The target is a pyrin domain-containing protein from Cyprinoidei, possibly just one domain of it: MAFVSEHLLAALDDLDTDKLKRFKWHLKNHYCVSSAALEKADAPDTVDLMRKRFGPEEAVKIMVEILRKMNQNHVAEQLEDKHKQGQAECSTTDPAPDGAESKPIEGKLSVQRNTNII

The starting design is a 64-residue minibinder: NKSKKRLIRIFKRYIKFGRKLVKNGGDKEFFEILERVIIRLAKGNPKLAKKFLKKLKKLRKKLQ

Predicted complex (target, then binder):
């Protein structure tokens, strides 16, 4: 599922153009992201880069860190809150092929009724 | 008001990025990201969400 990356993108879309430029500056100067990769990057380009380079969990930590350095504490708090909500939801889900809703639950007459008494 | 015009600008950038995804061999996972954010940001404007989700769906079909 793309829950983490959804929150990353929404957070960057709360930034105006100047703030997005500053965010990208931090990636370049403090996290060793190449200037060429960021030069023409819009918000989705930046999220895609971060999730592929750092992985989704580390990308959240880095984005929060940069946003706080930029005094964008409201955006950083919203990102943390949404991420925590997603983690709690995911932590109660089977690690099998299901996310909370990706399993074909529509077949509710599944075999689970047969084993209900065990 | 301003929020609607801003959403249109944001979502146009998502469509632009989706075209890059198709051109570069695709990334179905990122199409899901774009769709989810459109639904979240356009919660108060379902017609706007439908318009841009339809555009993304067309692009996603090009990935096969």
């Amino acid at each position: 599922m793309a829950f983490v990356s959804e929150h990353l993108l929404a957070a960057l879309d709360d930034l105006d153009t100047d703030k997005l430029k500053r965010f990208k500056w931090h990636l370049k100067n403090h996290y060793c992201v190449s200037s060429a990769a960021l030069e023409k990057a819009d918000a989705p380009d930046t999220v895609d880069l971060m999730r592929k380079r750092f992985g989704p969990e580390e990308a959240v930590k880095i984005m929060v860190e940069i946003l706080r350095k930029m005094n964008q504490n409201h955006v950083a708090e919203q990102l943390e809150d949404k991420h925590k909500q997603g983690q709690a939801e995911c932590s109660t889900t089977d690690p099998a092929p299901d996310g909370a809703e990706s399993k074909p639950i529509e077949g509710k007459l599944s075999v689970q009724r047969n084993t209900n008494i065990i | 008001n301003k929020s609607k015009k801003r959403l249109i600008r944001i979502f146009k950038r998502y469509i632009k990025f989706g075209r890059k995804l198709v051109k570069n061999g695709g990334d179905k996972e990122f199409f899901e990201i774009l769709e989810r954010v459109i639904i979240r940001l356009a919660k108060g404007n379902p017609k706007l969400a439908k318009k841009f989700l339809k555009k993304l769906k067309k692009l996603r079909k090009k990935l096969q």

The site is mostly helical and rich in acids, including the target's Glu6, Asp13, Asp42, Asp45 and Asp48. Among them lie the nonpolar Leu9, Pro44 and Val47, and the basic Arg51. The binder faces this surface with its first two helices.

All structures and effects here are computed, not measured. Mutations are always in the binder, and each variant is compared with the reference, the best design so far.

## Variant 1

Does binding rise after arginine 13 to lysine, aspartate 27 to glutamate and phenylalanine 30 to valine?

Prediction: No, it falls sharply. No reliable pose emerges. Phe30 lay against the target's Pro44, Val47, Asp48 and Arg51, and valine may be too short to replace it.

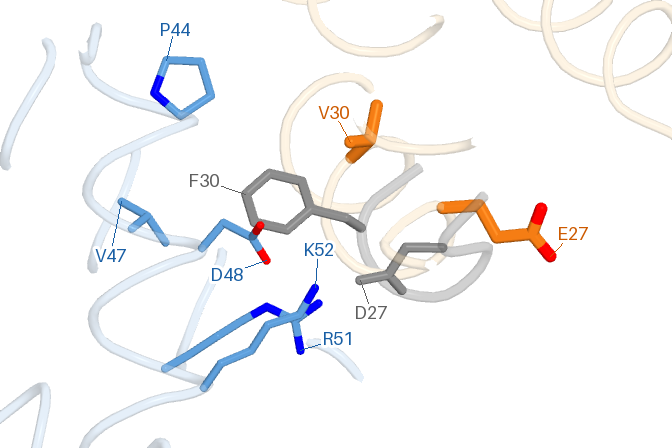
Phenylalanine 30 to valine and aspartate 27 to glutamate, overlaid on the earlier pose (old side chains gray, new orange), near the target's Pro44, Asp48 and Arg51 (blue). Each close-up shows one of several predicted models, with close polar atoms joined by dashes; some don't hold up in repeat predictions, and the text doesn't count them.

## Variant 2

Are arginine 6 to alanine, tyrosine 14 to threonine and glutamate 29 to aspartate worth making?

Prediction: Probably not; binding drops steeply. The pose becomes uncertain. Arg6 and Tyr14 both hydrogen-bonded to the target's Asp13, and Glu29 paired with its Arg51. Every replacement is shorter and may not reach.

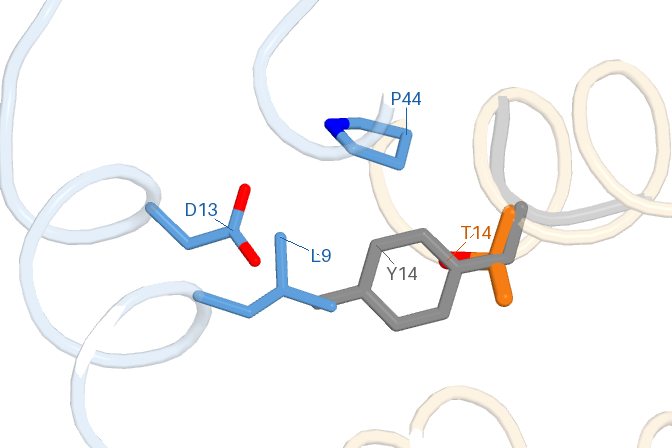
Tyrosine 14 to threonine, overlaid on the earlier pose, beside the target's Leu9, Asp13 and Pro44.

## Variant 3

Could lysine 2 to methionine, phenylalanine 30 to methionine and leucine 41 to lysine tighten the hold?

Prediction: Yes, a tighter hold. Met30 keeps Phe30's contacts except the target's Val47, and Met2 grazes its Asp13 and Asp14. Lys41 rests on the target's Ala10 and Asp13, plausibly suiting that acidic patch better than leucine. Credit can't be divided, but all three carry forward in the new reference.

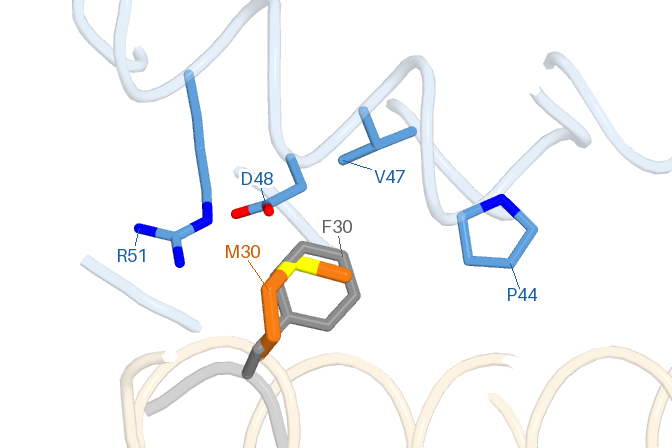
Phenylalanine 30 to methionine, with the target's Pro44, Val47, Asp48 and Arg51.

## Variant 4

After arginine 13 to leucine, lysine 16 to arginine and arginine 40 to lysine, is binding more or less avid?

Prediction: Apparently neither. Leu13 touches the target's Asp42, and Arg16 forms a salt bridge with it. Lys40 keeps the bridge to the target's Glu6 but loses the hydrogen bond to its His7. Gains and losses may cancel, and the reference stays.

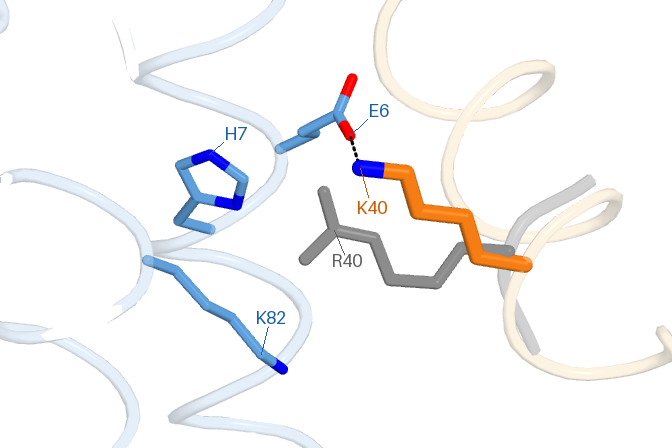
Arginine 40 to lysine, near the target's Glu6, His7 and Lys82.

## Variant 5

What follows from aspartate 27 to glutamate, glutamate 29 to isoleucine and valine 37 to phenylalanine?

Prediction: Much weaker binding. The binder finds no clear placement. Isoleucine cannot reproduce Glu29's salt bridge to the target's Arg51, and phenylalanine may crowd the target's Glu6 and Leu9.

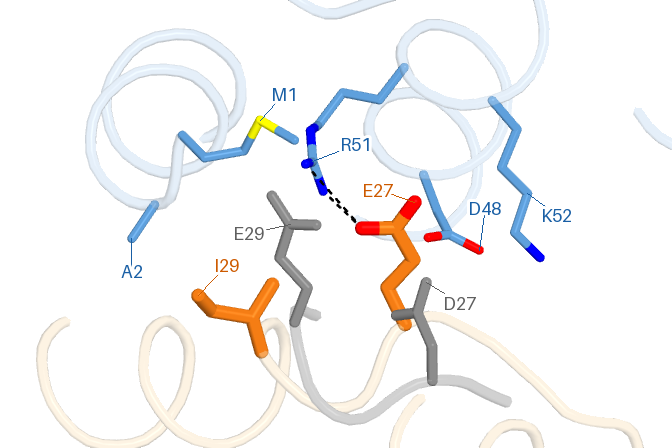
Glutamate 29 to isoleucine and aspartate 27 to glutamate, near the target's Ala2, Asp48 and Arg51.

## Variant 6

Do tyrosine 14 to arginine, phenylalanine 17 to isoleucine and glutamate 29 to lysine improve on the reference?

Prediction: No, binding declines greatly. The pose is unresolved. Two interface rings disappear, including Phe17 over the target's Pro44, Asp45 and Asp48, and Lys29 could repel its Arg51.

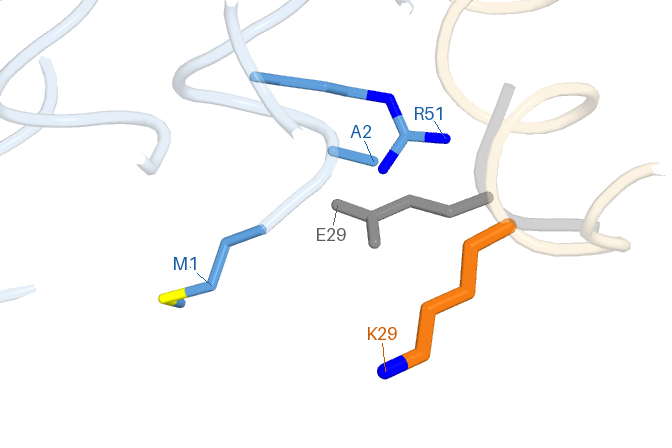
Glutamate 29 to lysine, overlaid on the earlier pose, near the target's Met1, Ala2 and Arg51.

## Variant 7

Does binding rise after isoleucine 10 to methionine, lysine 20 to glutamine and arginine 40 to methionine?

Prediction: No, it falls. Met10 still touches the target's Asp13, but Gln20 and Met40 give up salt bridges to its Asp45 and Glu6. Lost charge pairing is a likely cause, although Lys41 gains a bridge to the target's Asp14.

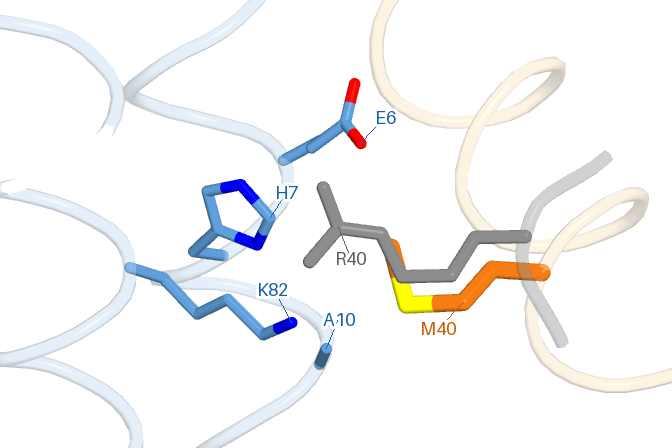
Arginine 40 to methionine, near the target's Glu6, His7 and Ala10.

## Variant 8

Is it worth trying aspartate 27 to glutamine, arginine 36 to asparagine and lysine 41 to valine?

Prediction: Probably not; expect a large loss. No dependable pose remains. Each mutation removes a charge: Asp27 paired with the target's Arg51, Arg36 with its Glu6, and Lys41 lay beside its Asp13.

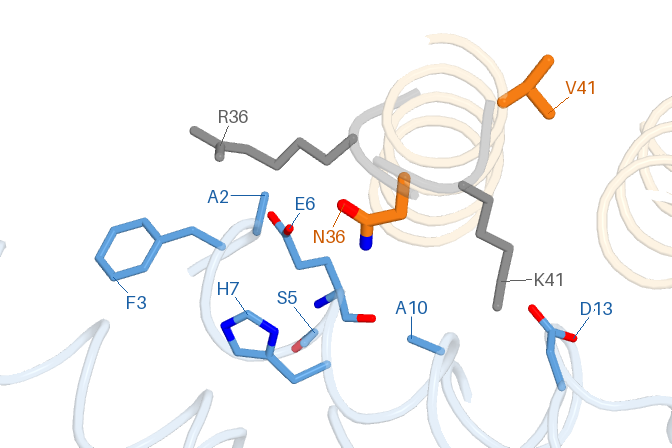
Arginine 36 to asparagine and lysine 41 to valine, overlaid on the earlier pose, near the target's Glu6 and Asp13.

## Variant 9

Could methionine 2 to arginine, isoleucine 10 to lysine and glutamate 29 to aspartate give a firmer grip?

Prediction: No, a far looser one. Asp29 still pairs with the target's Arg51 but no longer reaches its Met1 and Ala2. Lys10 hydrogen-bonds to the target's Asp13 backbone while Arg6 loses that bond, suggesting competition. Arg2 makes no lasting contact.

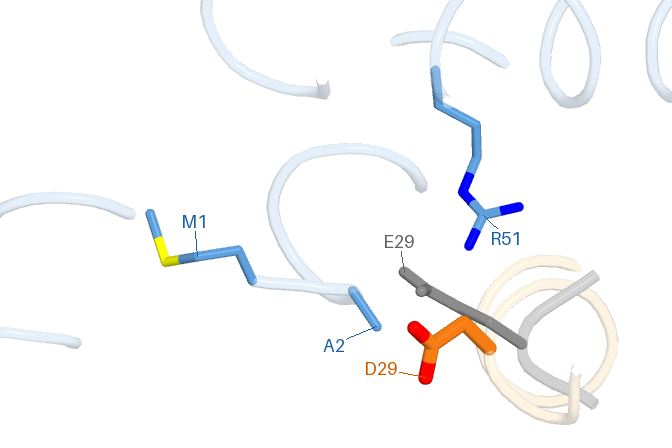
Glutamate 29 to aspartate, with the target's Met1, Ala2 and Arg51.

## Variant 10

With isoleucine 10 to arginine, arginine 13 to histidine and lysine 41 to arginine, is binding more or less avid?

Prediction: Less avid, it seems. Arg41 bonds to the target's Ala10 backbone and Asp14, while His13 loses touch with the target. Arg10, like lysine before it, takes over Arg6's bond to the target's Asp13 backbone, so added positive charge here may merely displace an existing interaction.

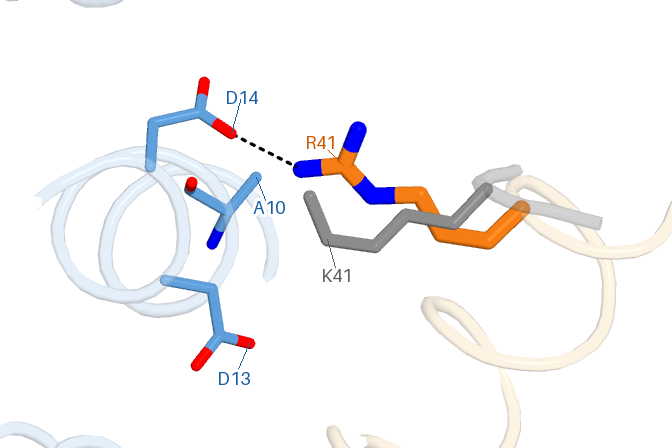
Lysine 41 to arginine, with the target's Ala10, Asp13 and Asp14.

## Variant 11

What do tyrosine 14 to phenylalanine, aspartate 27 to tyrosine and arginine 36 to phenylalanine do to binding?

Prediction: It becomes much weaker. The pose is in doubt. These rings cannot supply Tyr14's hydrogen bond to the target's Asp13, or the salt bridges to its Arg51 and Glu6.

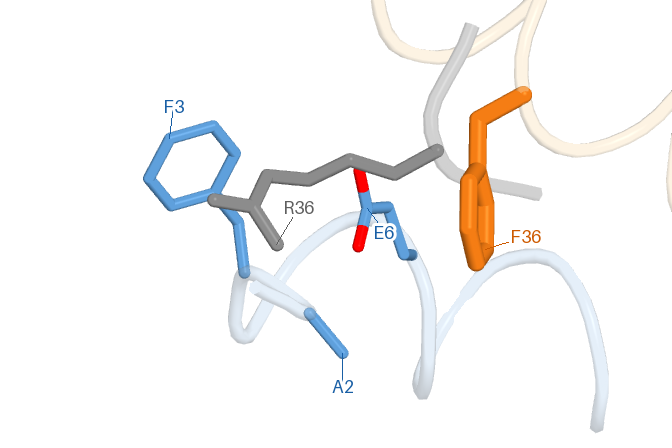
Arginine 36 to phenylalanine, near the target's Ala2, Phe3 and Glu6.

## Variant 12

Do isoleucine 33 to valine, glutamate 35 to isoleucine and valine 37 to serine bind better than the reference?

Prediction: Yes, binding improves. Val33 keeps only the target's Ser5 and Glu6, Ser37 just brushes the Glu6 and Leu9 that valine pressed against, and Ile35 makes no steady contact. Arg13 gains a salt bridge to the target's Asp42. Smaller side chains may let the helices settle better, though the contacts don't establish this. All three mutations enter the new reference.

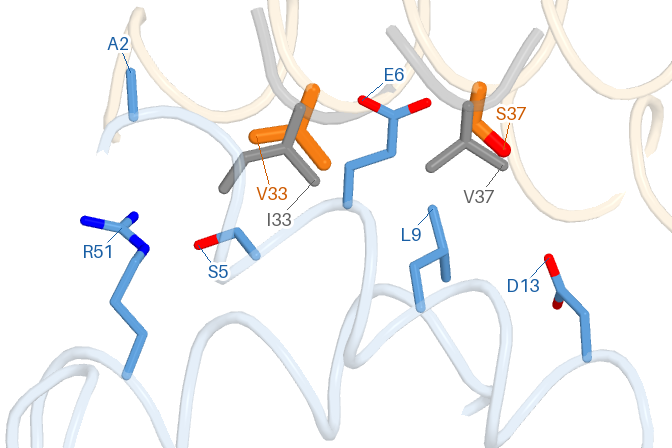
Isoleucine 33 to valine and valine 37 to serine, near the target's Ser5, Glu6 and Leu9.

## Variant 13

Does binding rise after arginine 13 to glutamine, methionine 30 to phenylalanine and serine 37 to arginine?

Prediction: No, it falls. Phe30 touches more of the target and Arg37 pairs with its Asp13. But salt bridges vanish from position 13, Glu29 and Lys41 to the target's Asp42, Arg51 and Asp13 respectively, perhaps outweighing those gains.

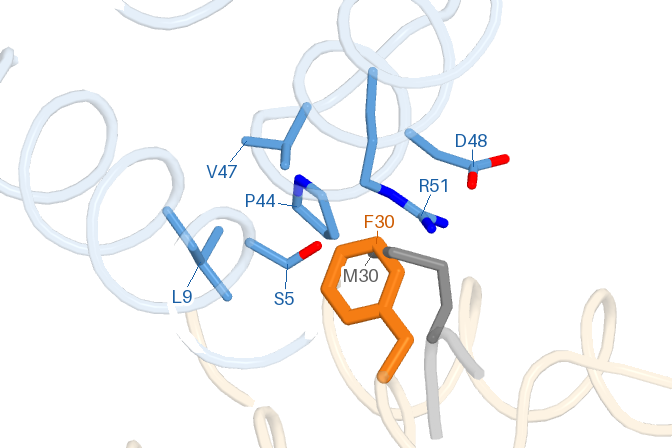
Methionine 30 to phenylalanine, near the target's Ser5, Pro44, Val47 and Asp48.

## Variant 14

Would tyrosine 14 to glutamate, arginine 36 to asparagine and lysine 41 to valine be worthwhile?

Prediction: Probably not; binding plunges. No pose is trustworthy. Glu14 would put an acid beside the target's Asp13, while the other mutations remove positive partners for its Glu6 and Asp13.

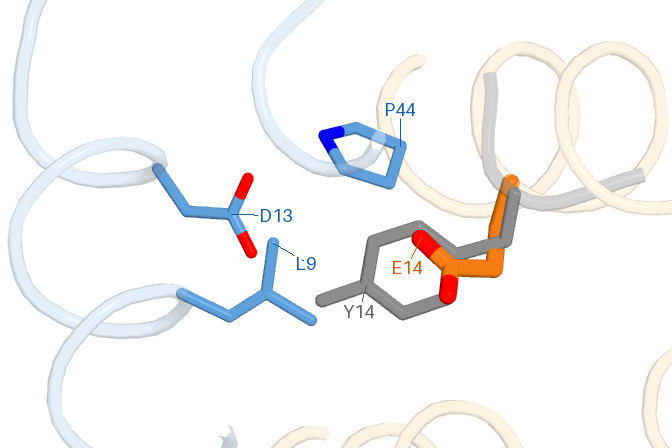
Tyrosine 14 to glutamate, overlaid on the earlier pose, near the target's Leu9, Asp13 and Pro44.

## Variant 15

Could arginine 6 to asparagine, tyrosine 14 to threonine and lysine 16 to methionine strengthen the hold?

Prediction: No, it loosens greatly. All three positions lose steady contact, giving up hydrogen bonds around the target's Asp13, packing on its Leu9 and Pro44, and a salt bridge to its Asp42.

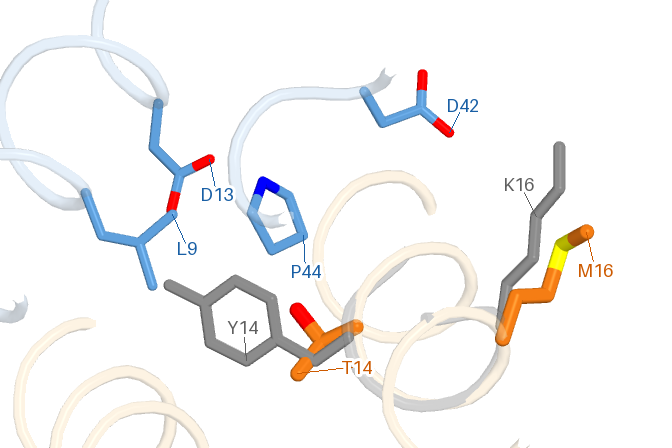
Tyrosine 14 to threonine and lysine 16 to methionine, near the target's Leu9, Asp13, Asp42 and Pro44.

## Variant 16

After lysine 12 to asparagine, isoleucine 15 to valine and lysine 54 to arginine, is binding more or less avid?

Prediction: It looks unchanged. None of these positions steadily touches the target, before or after. Arg13 loses its bridge to the target's Asp42 without evident cost, and the reference stays.

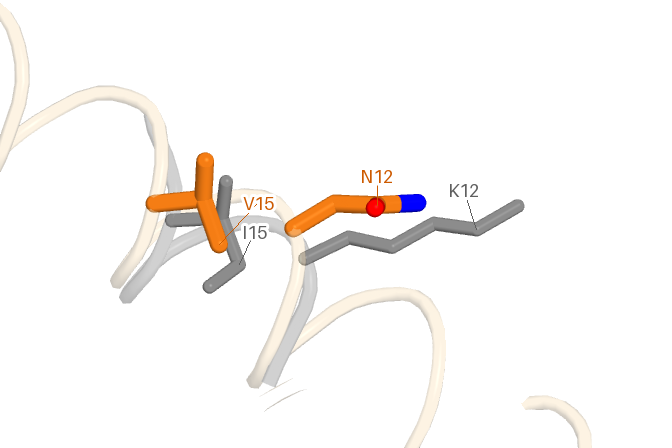
Lysine 12 to asparagine and isoleucine 15 to valine, with no target residue close enough to draw.

## Variant 17

How do lysine 5 to alanine, methionine 30 to phenylalanine and leucine 48 to isoleucine affect binding?

Prediction: It weakens dramatically. The pose becomes unreliable. Only Met30 had steady contacts, with the target's Asp48 and Arg51. Phenylalanine there has been compatible with a pose before, so contacts alone don't explain this.

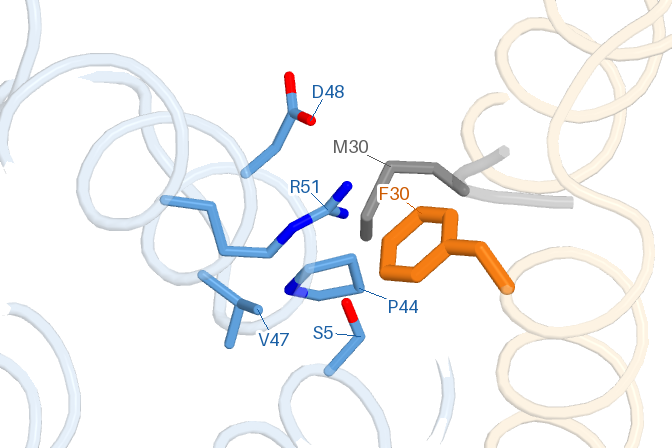
Methionine 30 to phenylalanine, near the target's Pro44, Val47, Asp48 and Arg51.

## What the target wants

The best design is variant 12, which includes variant 3's mutations and is predicted to bind far better than the start: NMSKKRLIRIFKRYIKFGRKLVKNGGDKEMFEVLIRSIIRKAKGNPKLAKKFLKKLKKLRKKLQ

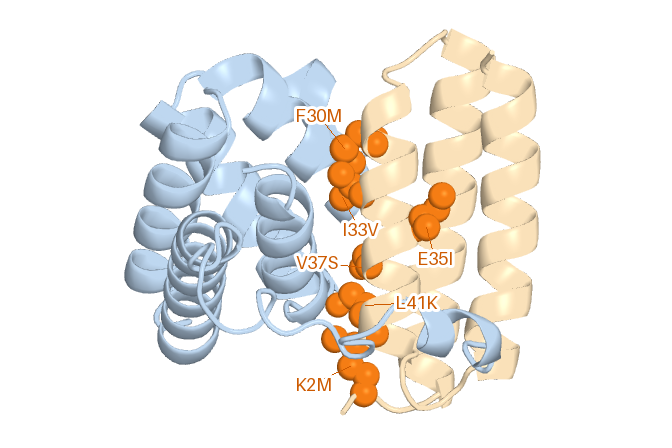
The final complex, target pale blue and binder pale orange, with side chains that differ from the start as orange spheres.

Mutations came in groups, so lessons about single positions are inferences. The predictions favor positive binder residues facing the target's acids: Arg6 and Lys41 near Asp13, Arg36 at Glu6, Lys20 at Asp45, and Arg13 or Lys16 at Asp42. Opposite the target's Arg51, they favor the acids Asp27 and Glu29.

Between these charges, they favor keeping the binder's Ile10, Phe17 and especially Tyr14, which combines packing with a hydrogen bond to the target's Asp13. Flexible methionine at 30 and small residues at 33 and 37 complete the face.

Avoid indiscriminate positive charge, notably at binder position 10, and extra bulk at 37. Every variant that replaced the binder's Tyr14, Asp27, Glu29 or Arg36 is predicted to bind far worse, even when the substitution was conservative.